Editing a helical minibinder against EspC

The starting design is a 75-residue minibinder whose two helices, joined by a short loop, lie along the largely helical surface of the excreted virulence factor EspC from Pseudonocardiaceae.

Target sequence: MGWEIGMDPDATEQALARVQALEEDTGTVWRRLRGEVAGQEEGIGHGRLAQAFRPTYTPLADPARVLADSALAQLEASLHGGRVSVQRYREADQAAAGGFPRPR

Starting binder: SEEIKILRVVLKMALEILKDWKEKVYKLYEKGYERYPDDPDYKNVKKIIEILEKAIKKLEKILKEVDEEDEEDED

Every structure and binding outcome here is computed rather than measured.

The binder's first helix follows a hydrophobic strip from target Leu79 to Phe53, with binder Trp21 lodged among target Trp30, Val37, Tyr57 and Ala64. The loop covers target Leu49, and the second helix returns past target Gln40 and Leu33 to Arg18. Each round edits the current lead, the best design so far. Edited residues always belong to the binder, and the residues they touch belong to the target.

1. I6L, V25T and Y36F alter residues touching, respectively, target Leu75, Phe53 and Tyr57, and Arg48 and Leu49. Their predicted effect on binding is positive, and all three carry forward. Each keeps its partners, so these contacts do not explain the gain.

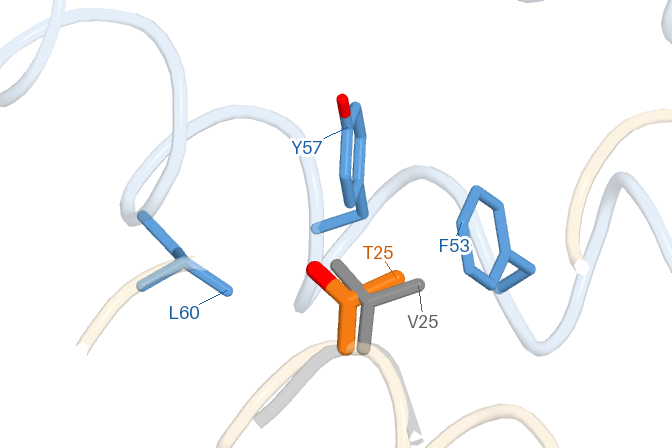
V25T, with the old side chain gray, the new one orange, and target Phe53, Tyr57 and Leu60 blue. Throughout, dashed lines are the polar contacts of just the one model drawn; the text counts only contacts that most of the models share.

2. E3I and L11Y change contacts with target Leu16, Leu79 and Thr26, while W21V and I48N change two residues against target Val37 and Tyr57. The variant is expected to be far less able to bind. It has no reliably modelled placement. Losing the extensively packed tryptophan is a plausible cause, though not an isolated one.

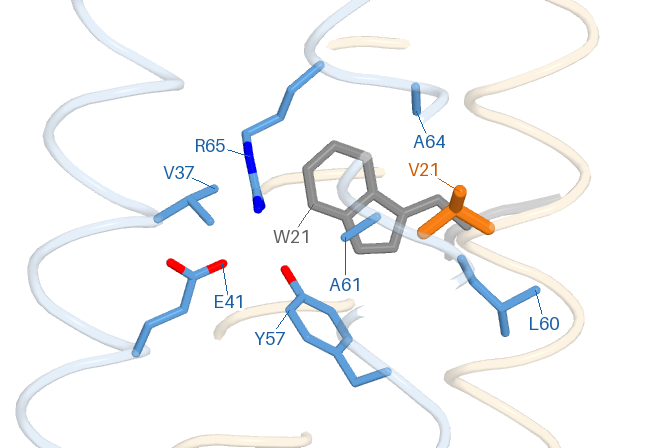
W21V among target Val37, Tyr57, Ala61 and Ala64.

3. K24L, I51G and E65I replace a lysine on target Leu60, an isoleucine across Leu33, Glu36 and Val37, and a glutamate on Leu22. Variant and current lead are predicted to bind about the same, so the lead stays. Binder Leu24 adds target Thr56, Ile65 keeps its partner, and Gly51 only grazes the surface. Gains and losses may cancel.

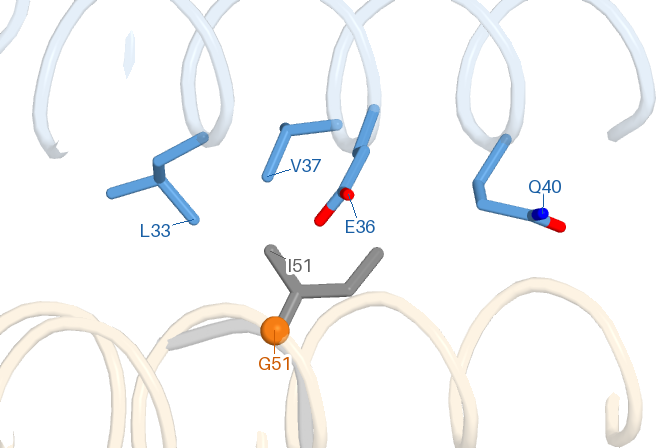
I51G beside target Leu33, Glu36 and Val37.

4. L52Y replaces a leucine on target Leu33, and K58D a lysine on Val29, close to the similarly charged Arg32. The computed effect is strongly unfavorable for binding. Binder Asp58 forms a salt bridge with that arginine, but binder Trp21 loses target Val37, Arg65 and its hydrogen bond to Tyr57. The bulky tyrosine may disturb the central packing.

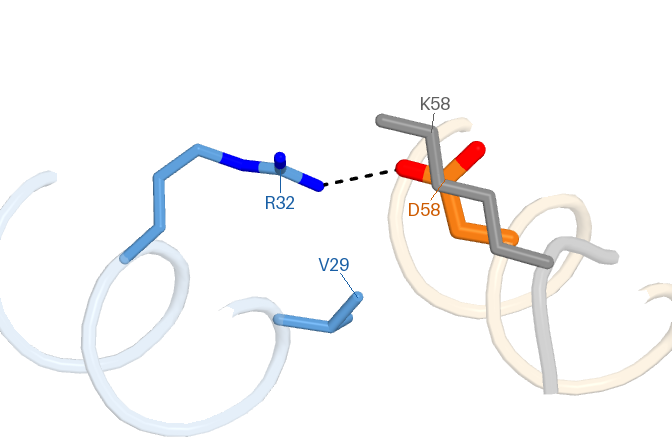
K58D with target Val29 and Arg32.

5. L28Q changes a contact with target Phe53, Thr56 and Tyr57, and I51L one with Leu33, Glu36 and Val37. The modelled complex suggests essentially unchanged binding, and neither edit is kept. Binder Gln28 gives up target Tyr57 and Leu51 gives up Leu33, contacts that appear dispensable here.

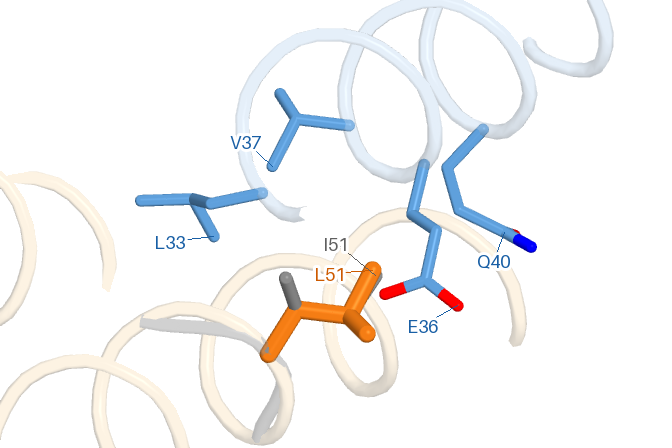
I51L facing target Leu33, Glu36 and Val37.

6. F36H and Y42H replace aromatics around target Leu49, while I51V and I62L reshape contacts near Val37 and Asp25. Following these edits, the complex is predicted to be about equally stable, and the lead stands. Both histidines rest on target Leu49, binder Val51 keeps its partners, and Leu62 adds target Thr26. Preserved packing probably explains the tolerance.

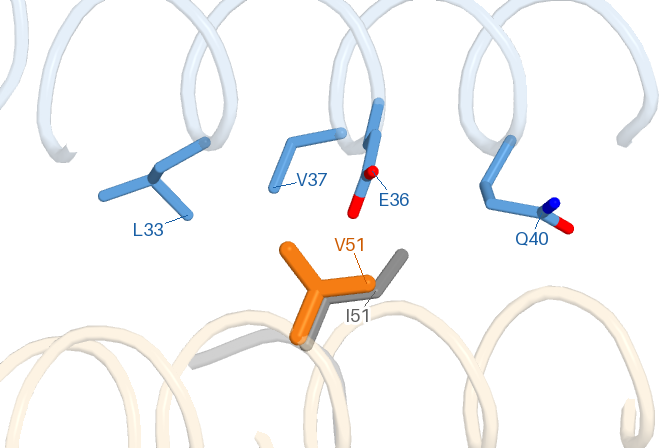
I51V near target Leu33, Glu36 and Val37.

7. I17F and F36I alter contacts with target Ala64 and Leu67, and Arg48 and Leu49; K58Y and L59N alter two residues on Val29. The predicted effect on binding is strongly negative. Binder Ile36 and Tyr58 keep their packing, but Phe17 loses target Ala64, Asn59 has no lasting contact, and the first helix sheds contacts with target Thr26, Trp30 and Leu33. Putting a polar amide into hydrophobic packing may contribute.

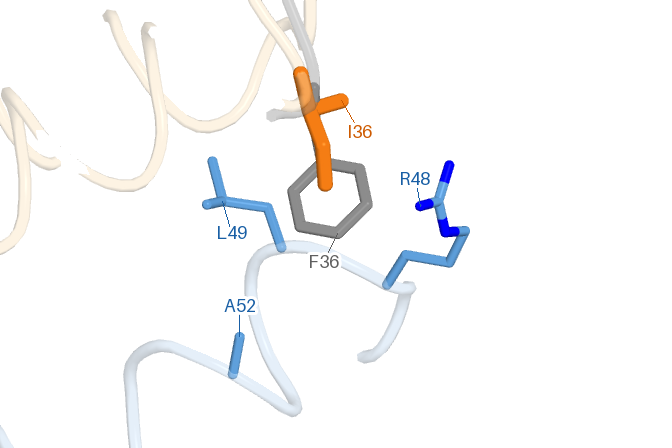
F36I beside target Arg48, Leu49 and Ala52.

8. K24V and T25Y change residues on target Leu60, Phe53 and Tyr57. D39W and D41W replace aspartates hydrogen-bonded to the target backbone at Leu49 and Gly45. This variant is expected to be much less able to bind, and its position is uncertain. Three large aromatics may not fit where small polar residues sat.

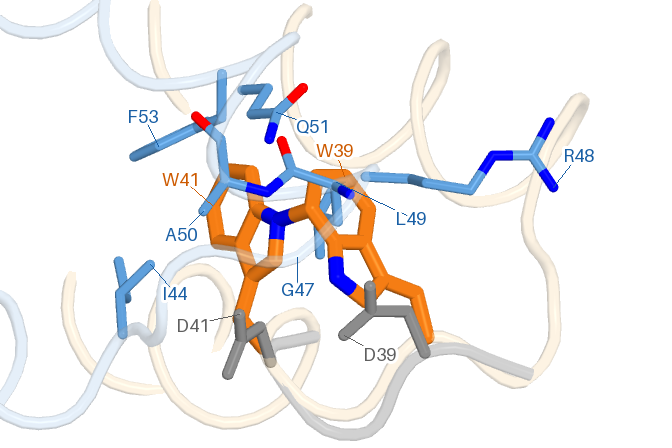
D39W and D41W near target Ile44, Leu49 and Phe53, with the variant laid onto the earlier design's pose.

9. I4W changes a contact with target Val19; I51E, L52F and L59A change second-helix contacts running from target Val37 through Leu33 to Thr26. Against the current lead, the variant is predicted to bind more weakly. Binder Trp4 and Phe52 gain partners, but Glu51 approaches target Glu36 and Ala59 disengages. Charge repulsion and lost packing are plausible costs. As with L52Y, binder Trp21 also loses target Val37.

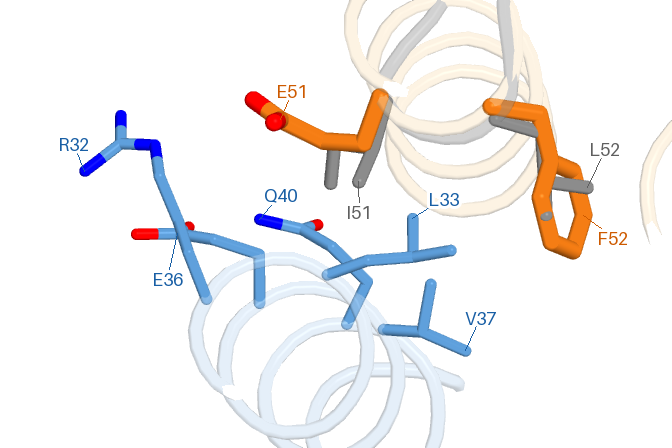
I51E and L52F with target Leu33, Glu36 and Val37.

10. I17T and L18H replace hydrophobic residues on target Ala64, Leu67 and Leu33; V45L and I48L reshape those on Phe53, Val37, Gln40 and Tyr57. The computed effect is very unfavorable for binding. Binder Leu45 reaches more partners, but His18 makes only glancing contact, Trp21 loses target Trp30, and Asp39 loses its backbone hydrogen bond. Extra bulk near target Leu49 may displace the binder's loop.

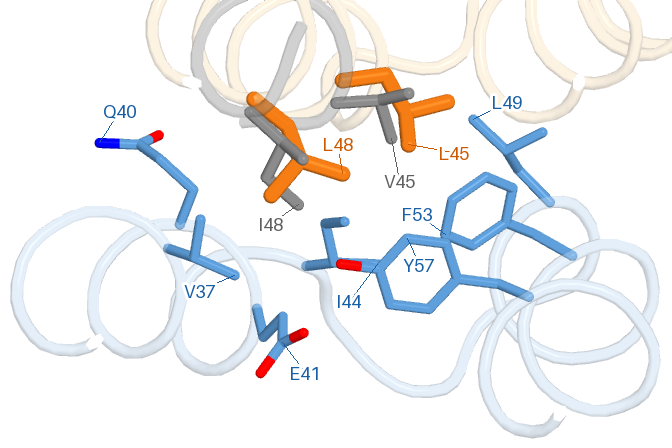
V45L and I48L among target Val37, Ile44, Phe53 and Tyr57.

11. E3N, T25I and I62M alter residues on target Leu16 and Leu79, Phe53 and Tyr57, and Asp25, respectively. The modelled complex suggests much looser binding. Binder Asn3 gains a hydrogen bond to target Ser78, but Ile25 loses Phe53, and binder Trp21 loses its hydrogen bond to Tyr57. A larger residue at position 25 may unsettle this aromatic cluster.

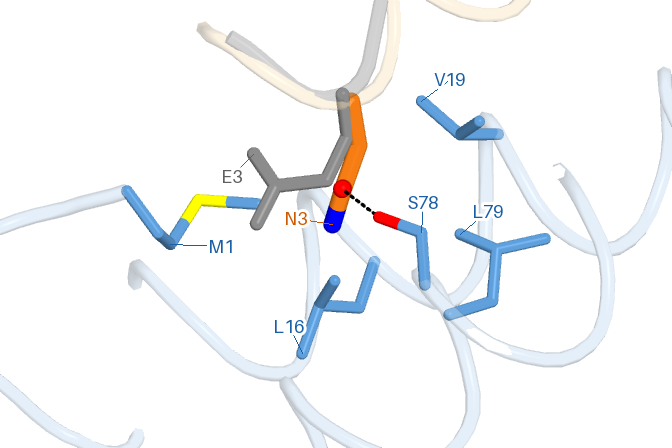
E3N near target Leu16, Val19, Ser78 and Leu79.

12. K24I and T25L change contacts with target Leu60, Phe53 and Tyr57; D41Y and K47N change those with Ile44, Gly45, Leu49 and Gln40. Following these edits, the complex is predicted to be less stable. Binder Asn47 hydrogen-bonds to target Gln40, but the backbone hydrogen bonds from positions 39 and 41 disappear, and binder Leu25 loses target Phe53. Those losses probably outweigh the new bond.

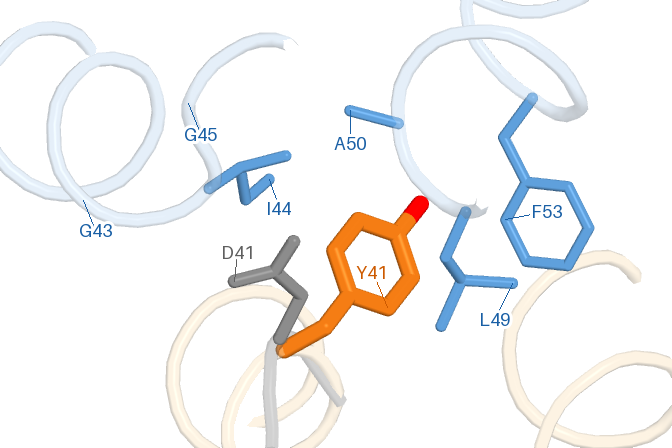
D41Y beside target Ile44, Gly45, Leu49 and Phe53.

13. E3A and L18A shorten residues on target Leu16, Leu79 and Leu33, while K24R and Y42K replace residues by Leu60 and Leu49. The predicted effect on binding is roughly neutral, and the lead stays. Binder Ala3 shifts to target Val19 and Ala18 loses contact, while Arg24 and Lys42 rest on the same leucines as their predecessors. None of the original side chains seems essential.

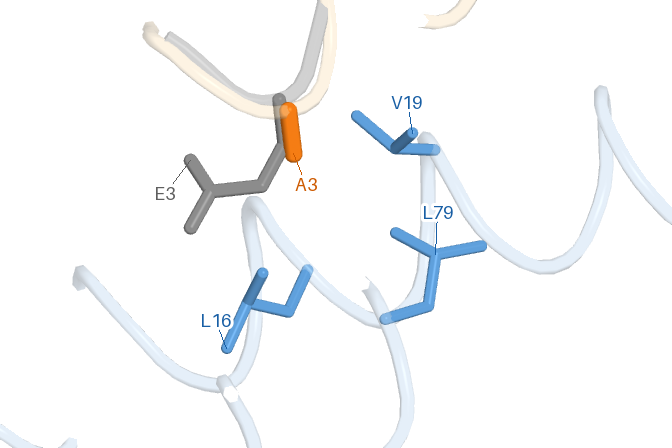
E3A with target Leu16, Val19 and Leu79.

14. E3M, K24Y and I62H replace residues on target Leu16 and Leu79, Leu60, and Asp25. The variant is expected to be less able to bind. All three new side chains add partners, including a hydrogen bond from binder His62 to target Thr26, so the contacts leave the decline unexplained.

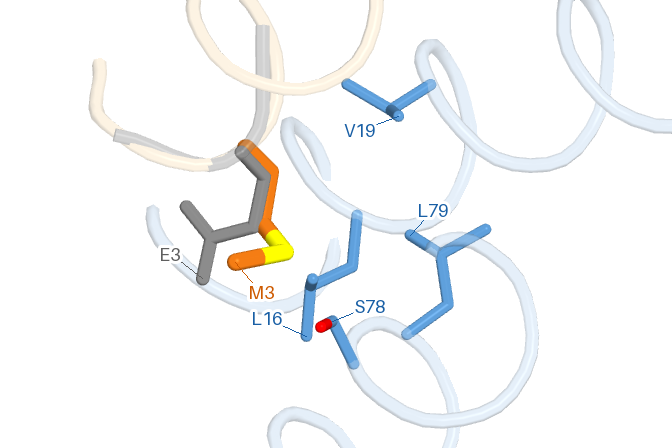
E3M among target Leu16, Val19, Ser78 and Leu79.

15. K19R changes a residue with no lasting target contact, and G32L a glycine that only brushes target Leu49. Against the current lead, the variant is predicted to bind more tightly, and both edits carry forward. Binder Leu32 nestles against target Leu49, Ala52 and Phe53, and binder Phe36 also reaches Ala52. Since Arg19 remains unengaged, filling this hydrophobic patch is the likelier reason, although neither edit is tested alone.

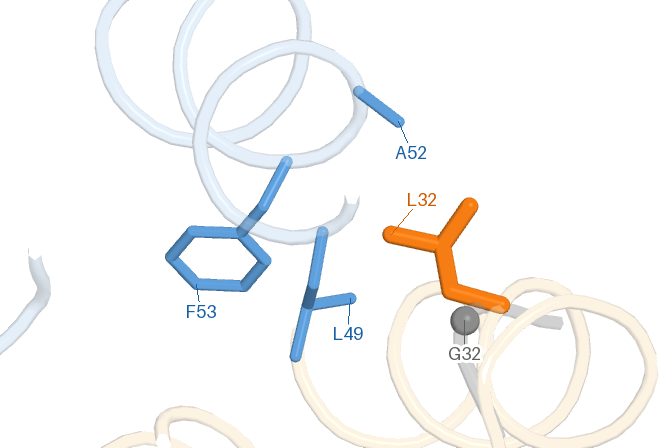
G32L beside target Leu49, Ala52 and Phe53.

16. I4E, L18H and F36Y alter contacts with target Val19, Leu33, and the patch of Arg48, Leu49 and Ala52. The computed effect is about neutral for binding, and none is kept. Binder Glu4 forms a salt bridge with target Arg18, His18 touches Trp30 and Leu33, and Tyr36 loses Ala52, perhaps an even trade. Tolerance of L18H here suggests it does not by itself explain round 10.

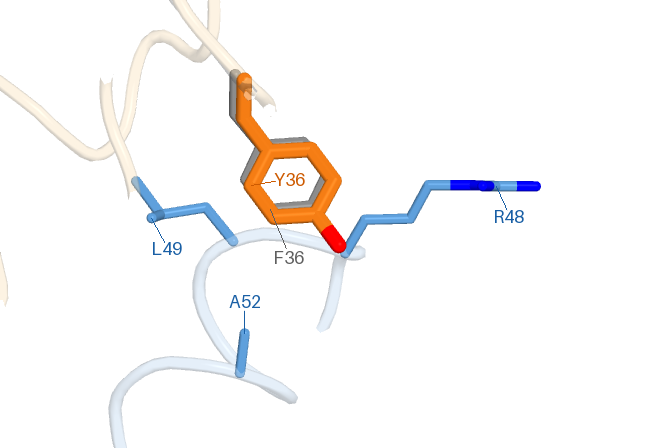
F36Y with target Arg48, Leu49 and Ala52.

17. L11I and A55G alter residues on target Thr26 and Leu33, A14V enlarges one without a steady partner, and E69I replaces a glutamate salt-bridged to Arg18. The modelled complex suggests tighter binding, and all four are kept. Binder Val14 reaches target Leu72 and Ile69 lies against Arg18, while Ile11 and Gly55 only skim the target. The first helix also gains contacts with target Glu23, Trp30 and Ala68, suggesting that the edits together seat it better.

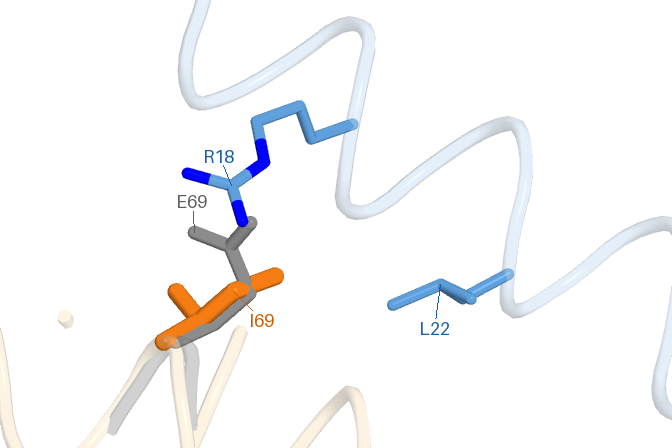
E69I beside target Arg18 and Leu22.

The round 17 design is the overall best, predicted to bind far better than the start, with a confidently modelled interface. It carries I6L, L11I, A14V, K19R, V25T, G32L, Y36F, A55G and E69I.

Final binder: SEEIKLLRVVIKMVLEILRDWKEKTYKLYEKLYERFPDDPDYKNVKKIIEILEKGIKKLEKILKEVDEIDEEDED

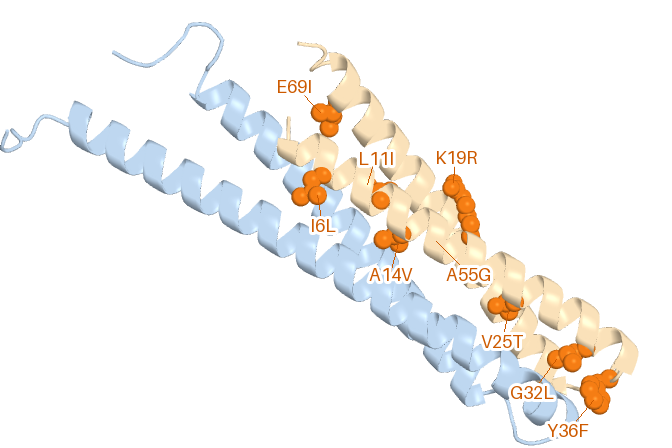
The final complex, with the target pale blue, the binder pale orange, and side chains that differ from the start as orange spheres.

The predictions favor a long, closely fitted hydrophobic face. At its center, binder Trp21 sits between target Trp30 and Tyr57, supported by binder Ile17, Val45 and Ile48. The best design extends this face with aliphatic side chains, Leu32 by target Phe53 and Val14 by target Leu72. It keeps a compact threonine at 25, leucines at 52 and 59, and aspartates at 39 and 41 for hydrogen bonds to the target backbone. Binder positions 18, 24, 42 and 51 accept some variety.

The predictions disfavor variants with larger residues at 25, aromatics at 39, 41 or 52, small or polar replacements at 21 or 59, or an acid facing target Glu36. These preferences are inferred from grouped edits. Across them, an added salt bridge or hydrogen bond does not rescue predicted binding when the central packing or backbone hydrogen bonds are lost.